Interviewer: The target is a nucleotidyltransferase domain-containing protein from Bacillota, possibly a single domain of it.

Target sequence: MVRSFAEAAAVIRTTVMDKYPQVSRAFIFGSFADGVQTADSDLDVLIETRVAMGLSFLSLIQDIERAAGLVVDVITTRQALELESKFGYEITKKARIVYERAED

Starting nanobody, numbered sequentially: QVQLVESGGGLVQAGGSLRLSCAASGFTLRGSFLHWYRQAPGKEREWVAAIRSTGSFIHYADSVKGRFTISRDNAKNTVYLQMNSLKPEDTAVYYCNVLRFIGEDGTVEYWGQGTQVTVSS

In silico complex, binder last:
């Protein structure tokens, strides 16, 4: 079971790199990004996609959960911006990057 | 079936306090974004406070910062709004809202029926 930011980052990067070419960047936010995670914390993941993932979105969540051994919530940058606009959330400012796909 | 039921409203003097509750049934609050809204007579419904079900991402409208505190108790499947230093302009029907994202682009919202808060001068 993942317990640190570094362990979570490694799981996300290895999951996304080869299997999910739709994902251009990935970030951690929430308690793991703030360094206040506990044994009961979810892992909050923010992804930027270049194309729609469709059913691969569910597969991504499941793969990260299986590898991390805890509950994982994934939202897209589009969803985060909607939350920030509607409700004043500060997700993107506090998110910490863990993966960025090289350009072509 | 999902239901959200607000309670704890009432009449209170300016400067007073109230604690609102929003009890969810038919699902757990886990994985949700939780909100309080309010609507004064003749006005549009406005957002007041937000919290993620994990307890993170707590945010408030500027008009209530420092006076209101949102919280939740996942074991009781309940969201709370502690309202202190109440003002007549806080008079409104207060609504609980739960937002869930479905996949990468779907959204489902649930609304309670509201609880009246009246602040007298």
């Amino acid at each position: 079971m993942v317990r640190s930011f570094a362990e979570a980052a490694a799981v996300i990067r290895t999951t996304v790199m080869d299997k999910y070419p739709q994902v251009s960047r990935a970030f951690i936010f929430g308690s793991f990004a703030d360094g206040v995670q506990t044994a009961d914390s979810d892992l909050d993941v923010l992804i930027e996609t270049r194309v729609a993932m469709g059913l691969s979105f569910l597969s991504l969540i499941q793969d990260i959960e299986r590898a991390a051994g805890l509950v994982v919530d994934v939202i897209t940058t589009r969803q985060a911006l909607e939350l920030e606009s509607k409700f004043g959330y500060e997700i993107t400012k506090k998110a910490r990057i863990v993966y960025e796909r090289a350009e072509d | 079936q999902v239901q959200l039921v607000e309670s704890g409203g009432g009449l209170v003097q300016a400067g007073g306090s109230l604690r609102l509750s929003c009890a969810a049934s038919g699902f757990t609050l886990r994985g949700s974004f939780l909100h309080w809204y309010r609507q004064a007579p003749g006005k549009e419904r406005e957002w007041v406070a937000a919290i993620r079900s994990t307890g993170s991402f707590i945010h408030y409208a500027d008009s209530v910062k420092g006076r209101f505190t949102i919280s939740r108790d996942n074991a009781k499947n309940t969201v709370y709004l502690q309202m202190n230093s109440l003002k007549p302009e806080d008079t409104a029907v207060y609504y609980c809202n739960v937002l869930r994202f479905i996949g990468e682009d779907g959204t489902v919202e649930y609304w309670g029926q509201g609880t009246q808060v009246t602040v007298s001068s």

Designer: All the structures and binding outcomes here come from computation, not measurement.

Interviewer: What happens with F33→A, I51→K and F57→N in the binder?

Designer: Together they are predicted to be neutral. In CDR1, A33 all but loses the aromatic ring's contact with target L83 and Y89. In CDR2, N57 keeps target Y89 but gives up F29, G30 and I91, while K51 gains a backbone hydrogen bond to Y89. New salt bridges elsewhere may offset the losses. The starting sequence remains the working design.

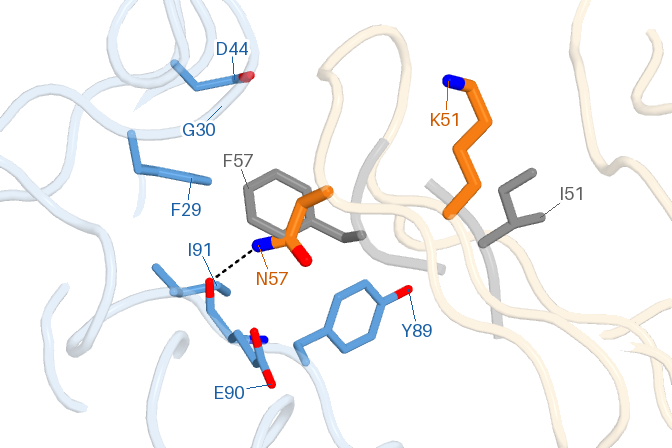
Binder F57→N and I51→K near target F29, Y89 and I91, with old side chains gray, new ones orange and target residues blue. Dashes in these pictures mark polar contacts in a single prediction; some don't hold up in repeat predictions, and the text doesn't count them.

Interviewer: And T54→R with F101→Q and E104→R?

Designer: Predicted affinity decreases sharply, and the mutant has no reliable placement on the target. Originally, binder T54 touches target D42, and CDR3's F101 lies against target I75, Q79 and L83. Binder E104 accepts hydrogen bonds from the target backbone at M53 and G54, which arginine's side chain cannot do. Any of these swaps could contribute.

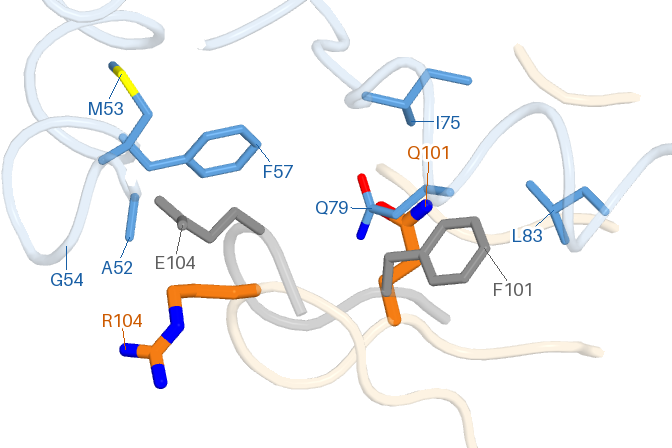
Binder E104→R and F101→Q beside target M53, G54, I75 and L83.

Interviewer: Suppose F101→Q and E104→R come with A50→V instead.

Designer: That is also a far poorer predicted binder, with an uncertain binding mode. The original A50, in CDR2, rests against target Y89. The shared CDR3 pair is the likely trouble in both mutants, though its swaps can't be separated.

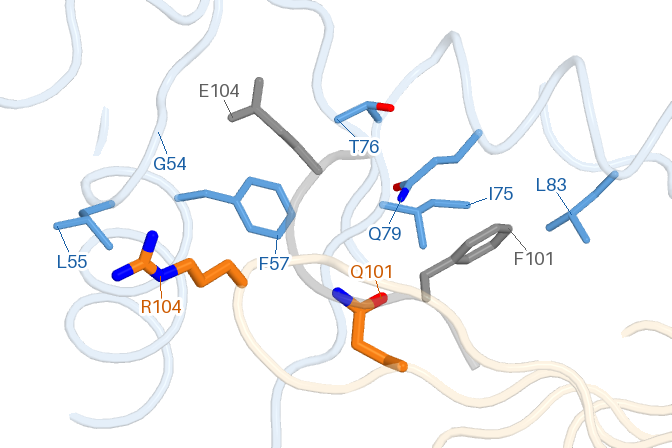
Binder E104→R and F101→Q, overlaid on the earlier design's pose, near target G54, I75 and Q79.

Interviewer: What about R52→F, F57→M and E104→M?

Designer: The combination is computed to be unfavorable, and its position on the target is unresolved. Binder R52 in CDR2 normally forms salt bridges with target D44 and D73. Uncharged replacements there and at binder 104 can't reproduce the polar contacts, a plausible cost, but the ring at binder 57 goes too.

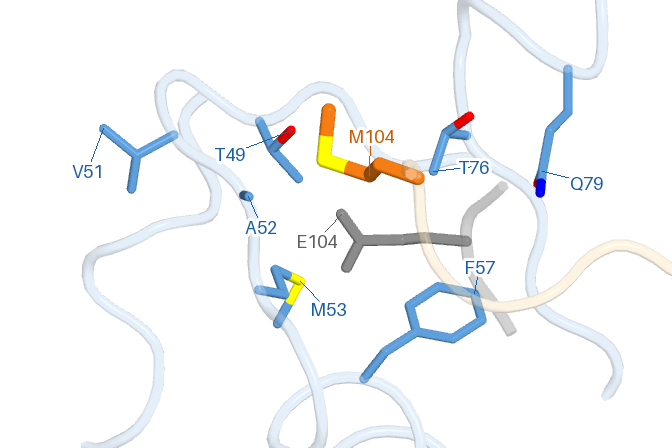
Binder E104→M near target A52, M53, F57 and Q79.

Interviewer: How does the binder's F57→L do alone?

Designer: Predicted affinity increases greatly, and this becomes the working design. Leucine keeps the hydrophobic contact with target F29, Y89 and I91, dropping G30, and binder H59 gains a hydrogen bond to the backbone of target F87. Leucine may settle more comfortably here, but the contacts don't explain so large a gain.

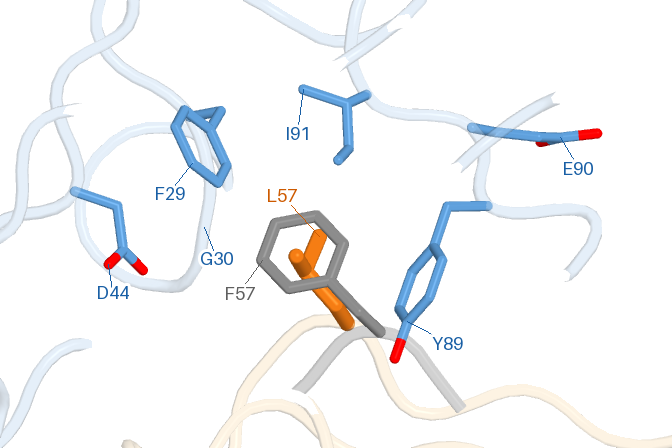
Binder F57→L among target F29, G30, Y89 and I91.

Interviewer: What does T107→R do in CDR3?

Designer: It is predicted to be neutral, so it isn't kept. Threonine only grazes target E82. Arginine makes a salt bridge with it, but also approaches the positive target K86, and binder L99 loses contact with target L83 and F87. The gain and the costs may cancel.

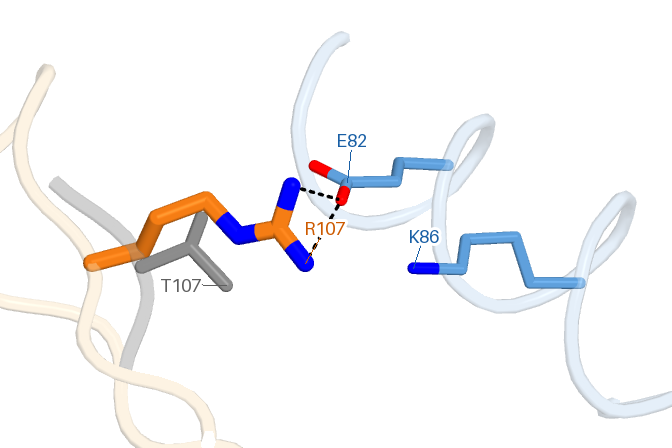
Binder T107→R beside target E82 and K86.

Interviewer: And E109→D, in the same loop?

Designer: This swap is predicted to be deleterious. Glutamate forms a salt bridge with target K86, whereas aspartate holds no lasting contact. The charge is the same, so the shorter side chain probably just fails to reach.

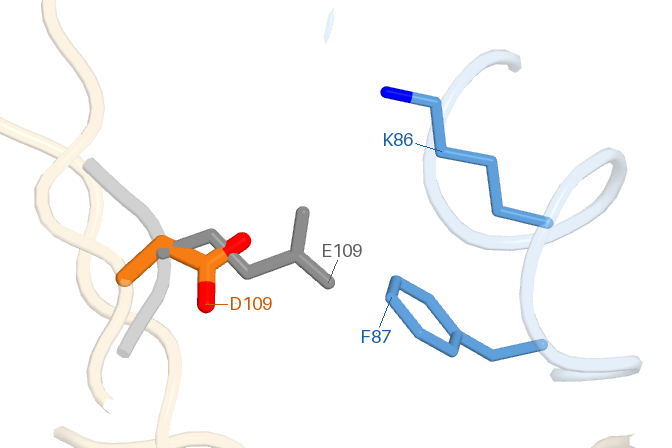
Binder E109→D near target K86 and F87.

Interviewer: How about H35→V in CDR1?

Designer: It makes a much poorer predicted binder. Histidine sits against target F87 and Y89 and hydrogen bonds to Y89, while valine retains only F87. The site appears to need a side chain that both meets the aromatic rings and offers the tyrosine a polar partner.

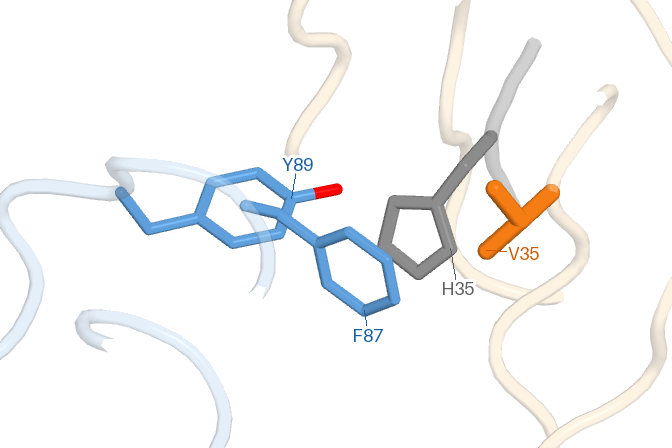
Binder H35→V beside target F87 and Y89.

Interviewer: What comes of G55→R in CDR2?

Designer: The swap is predicted to be beneficial and joins L57 in the working design. Glycine has no persistent contact, but arginine reaches target V36. Binder S56 also gains a hydrogen bond to target D34, and binder R30 bonds to the backbone of target D40, although T54 lets go of target D42. Arginine forms no salt bridge, so the benefit may come from added surface contact and a resettled loop.

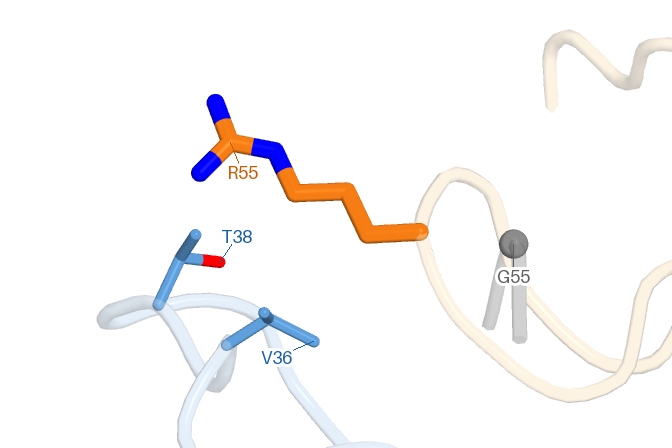
Binder G55→R near target V36 and T38, with the old binder overlaid on the new pose.

Interviewer: Now take R52→K, T54→E and G106→S together.

Designer: This mutant is a better predicted binder, and all three swaps enter the working design. Binder K52 keeps the salt bridges to target D44 and D73 and adds D42, a good match for that acidic cluster. Binder E54 gains a hydrogen bond to target T38, though it sits near the like-charged D40. In CDR3, S106 loses glycine's faint contact with target Q79. Lysine is an appealing explanation, but no mutant isolates it.

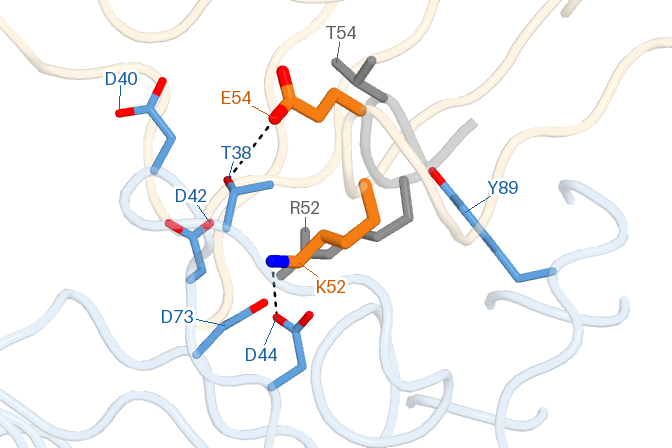
Binder R52→K and T54→E near target T38, D40, D42, D44 and D73.

Interviewer: What if binder L57 gets a ring, with L57→Y?

Designer: Predicted affinity is essentially unchanged, and leucine stays. Tyrosine keeps target F29, G30 and Y89, adds I91 and K94, and hydrogen bonds to the G30 backbone. Meanwhile binder Y37 loses target F87, and binder R55 loses target V36. A ring evidently fits here, so size alone is unlikely to explain leucine's advantage over phenylalanine.

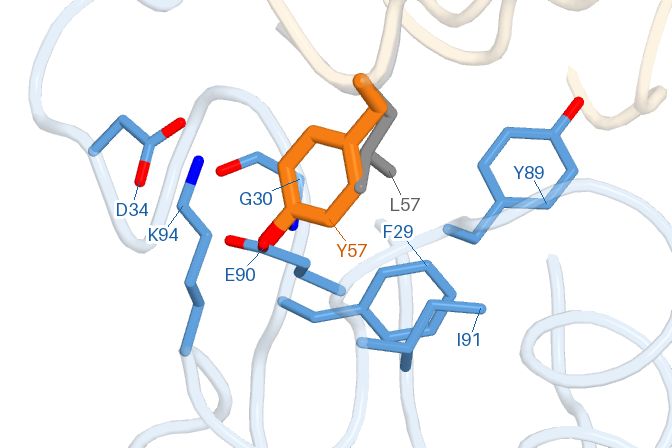
Binder L57→Y among target F29, G30, Y89, I91 and K94.

Interviewer: How does G103→T fare in CDR3?

Designer: It is computed to be unfavorable. Threonine preserves glycine's backbone hydrogen bond to target Q79 and adds contact with target L58. However, distant contacts slip, including binder R30 with target V71 and binder N74 with target D40. A side chain here may nudge the whole nanobody.

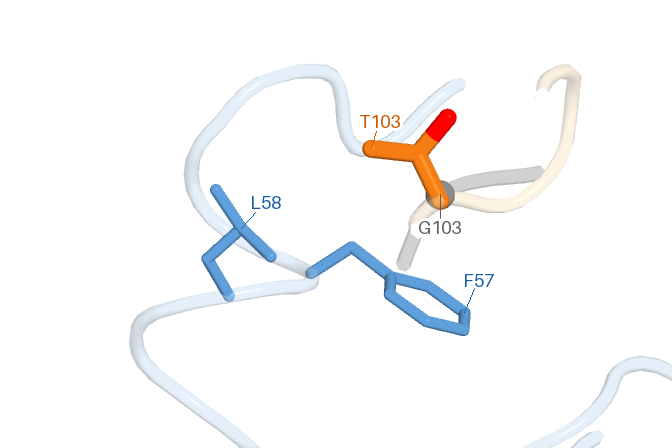
Binder G103→T near target F57 and L58.

Interviewer: What about F33→W, L57→P and E104→R?

Designer: Predicted affinity decreases steeply. Binder W33 keeps phenylalanine's partners and adds target I91, but P57 loses target F29 and G30, holding only Y89. Binder R104 merely brushes target F57, giving up glutamate's hydrogen bonds to M53, G54, R78 and Q79. These losses could mask any benefit from tryptophan.

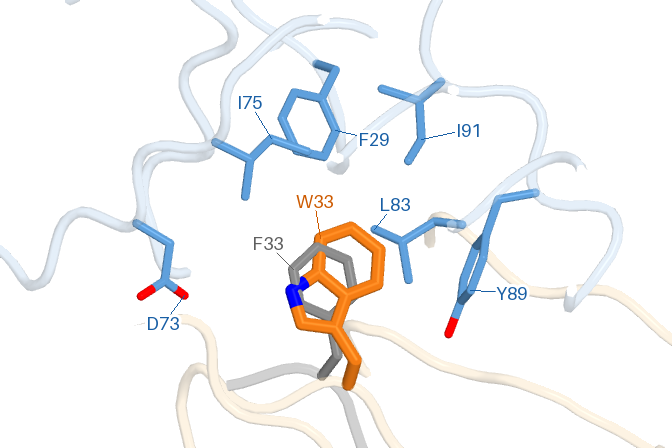
Binder F33→W among target F29, I75, L83, Y89 and I91.

Interviewer: And G103→N?

Designer: Asparagine gives a poorer predicted binder. It touches target F57 and keeps the backbone bond to target Q79, while binder E54 loses its bond to target T38. The local contacts offer no clear reason for the decline.

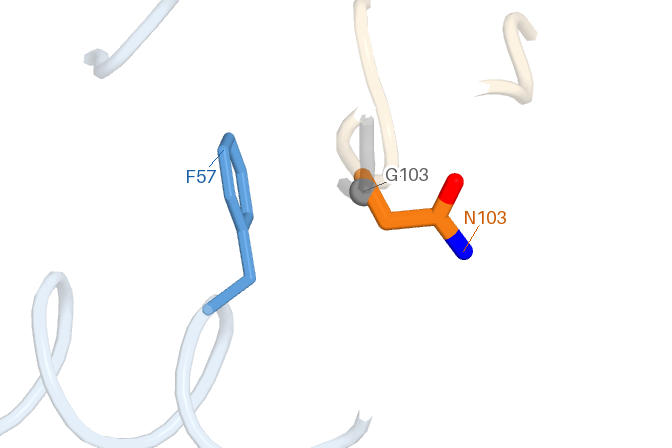
Binder G103→N beside target F57.

Interviewer: What does a hydrophobic side chain do there, with G103→I?

Designer: That too is predicted to be deleterious. Isoleucine only skims target F57 and Q79, and this position's backbone hydrogen bond disappears. Since polar and hydrophobic replacements alike fall short, I infer that the loop needs glycine's small size or backbone freedom.

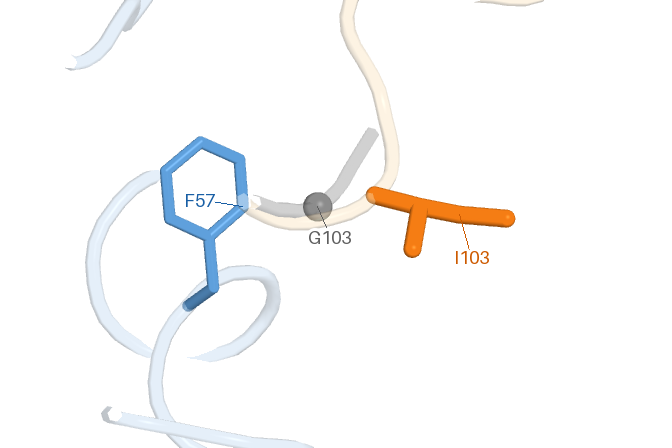
Binder G103→I beside target F57.

Interviewer: What is the effect of H59→S in CDR2?

Designer: The mutant is predicted to be neutral and isn't carried forward. Histidine lies along target G88, Y89 and E90 and hydrogen bonds to the G88 backbone. Serine loses Y89 and E90 but bonds to the backbone of both F87 and G88. A small polar group seems sufficient for this loop.

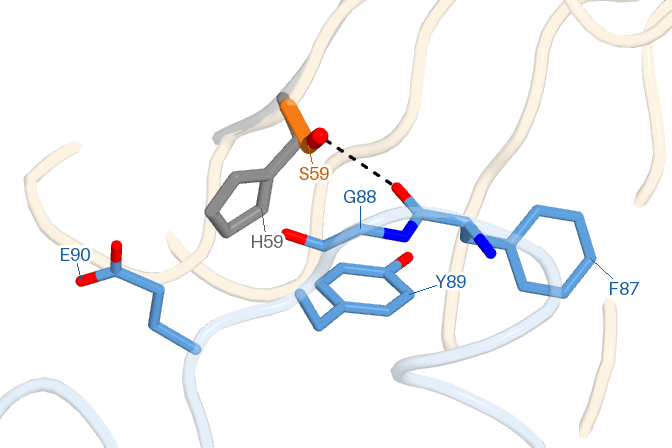
Binder H59→S along target F87, G88, Y89 and E90.

Interviewer: How does CDR3 take F101→Y, I102→F and E104→F?

Designer: The set is computed to be strongly unfavorable. Binder Y101 keeps the contacts with target I75, Q79 and L83, and F102 remains as peripheral as isoleucine. Binder F104 touches target A52 and T76 but loses all of glutamate's hydrogen bonds. That is the likeliest cause, although position 104 never changes alone.

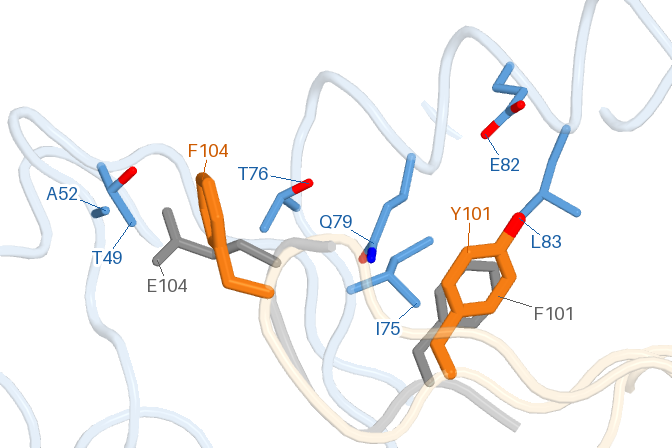
Binder E104→F and F101→Y near target A52, I75, T76, Q79 and L83.

Interviewer: And S53→R, S56→G and R100→S?

Designer: That gives a far poorer predicted binder. In CDR2, R53 goes from serine's slight contact with target S31 to salt bridges with D42, D44 and D73, which binder K52 already serves. Binder G56 loses serine's contact with target S31 and its hydrogen bond to D34. In CDR3, S100 loses arginine's weak contacts around target V71, and binder R30 and G31 lose bonds to target D40 and D42, respectively. Crowded positive charges or the lost bonds could each be responsible.

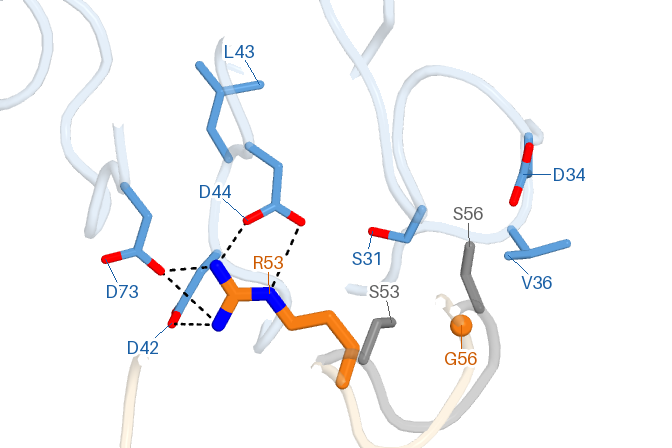
Binder S53→R and S56→G near target S31, D34, D42, D44 and D73.

Interviewer: What about S32→A in CDR1?

Designer: Predicted affinity holds about level, so serine stays. Either residue makes only glancing contact with target D42, suggesting the hydroxyl contributes little. Binder E54 and N74 lose their hydrogen bonds to target T38 and D40 without apparent cost.

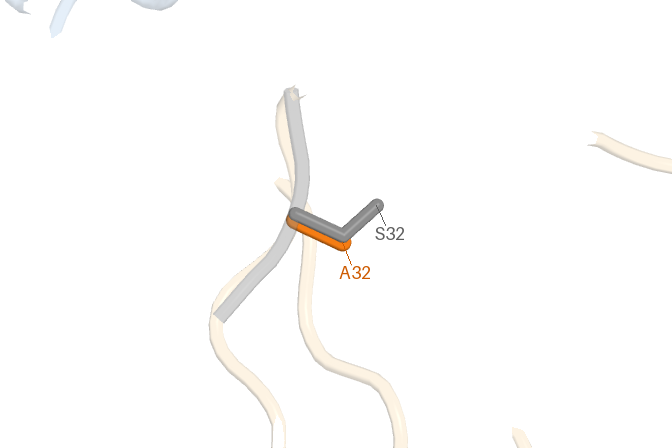
Binder S32→A, with no target residue near enough to be drawn.

Interviewer: Which design comes out best overall?

Designer: The working design carrying R52→K, T54→E, G55→R, F57→L and G106→S. It is a far better predicted binder than the start, with a confidently modelled interface.

Its sequence is: QVQLVESGGGLVQAGGSLRLSCAASGFTLRGSFLHWYRQAPGKEREWVAAIKSERSLIHYADSVKGRFTISRDNAKNTVYLQMNSLKPEDTAVYYCNVLRFIGEDSTVEYWGQGTQVTVSS

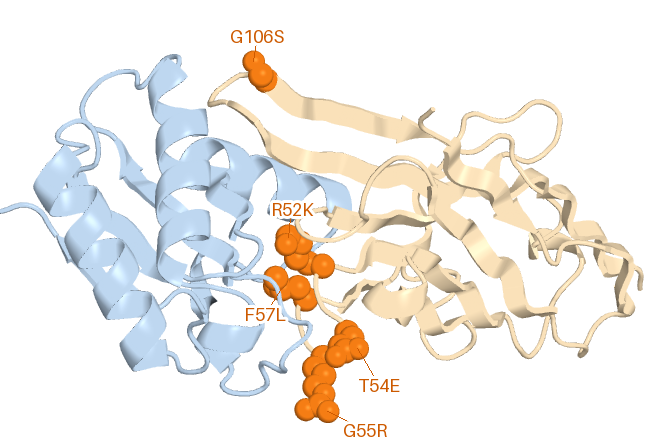
The final complex, with the target pale blue, the binder pale orange and side chains that differ from the start as orange spheres.

Interviewer: So what does this target want from a binder?

Designer: The predictions favor covering its hydrophobic surface while satisfying the polar groups nearby. Around target F87 and Y89, that means histidine at binder 35, alongside framework Y37 and W47. Leucine or tyrosine suits binder 57, against target F29 and Y89, and binder F33 and F101 cover target I75 and L83.

They also favor a positive side chain at binder 52 for target D42, D44 and D73, and arginine at 55 against target V36. In CDR3, they favor glycine at 103, glutamate at 104 for the target backbone at M53 and G54, and glutamate's full length at 109. Binder 32, 59 and 107 tolerate the swaps tried.

Avoid a side chain at 103, valine at 35 and aspartate at 109. Be wary of replacing E104 or adding another positive charge beside K52, though that evidence comes only from combined swaps. Extra contacts alone don't reliably raise predicted affinity, especially when they displace existing ones.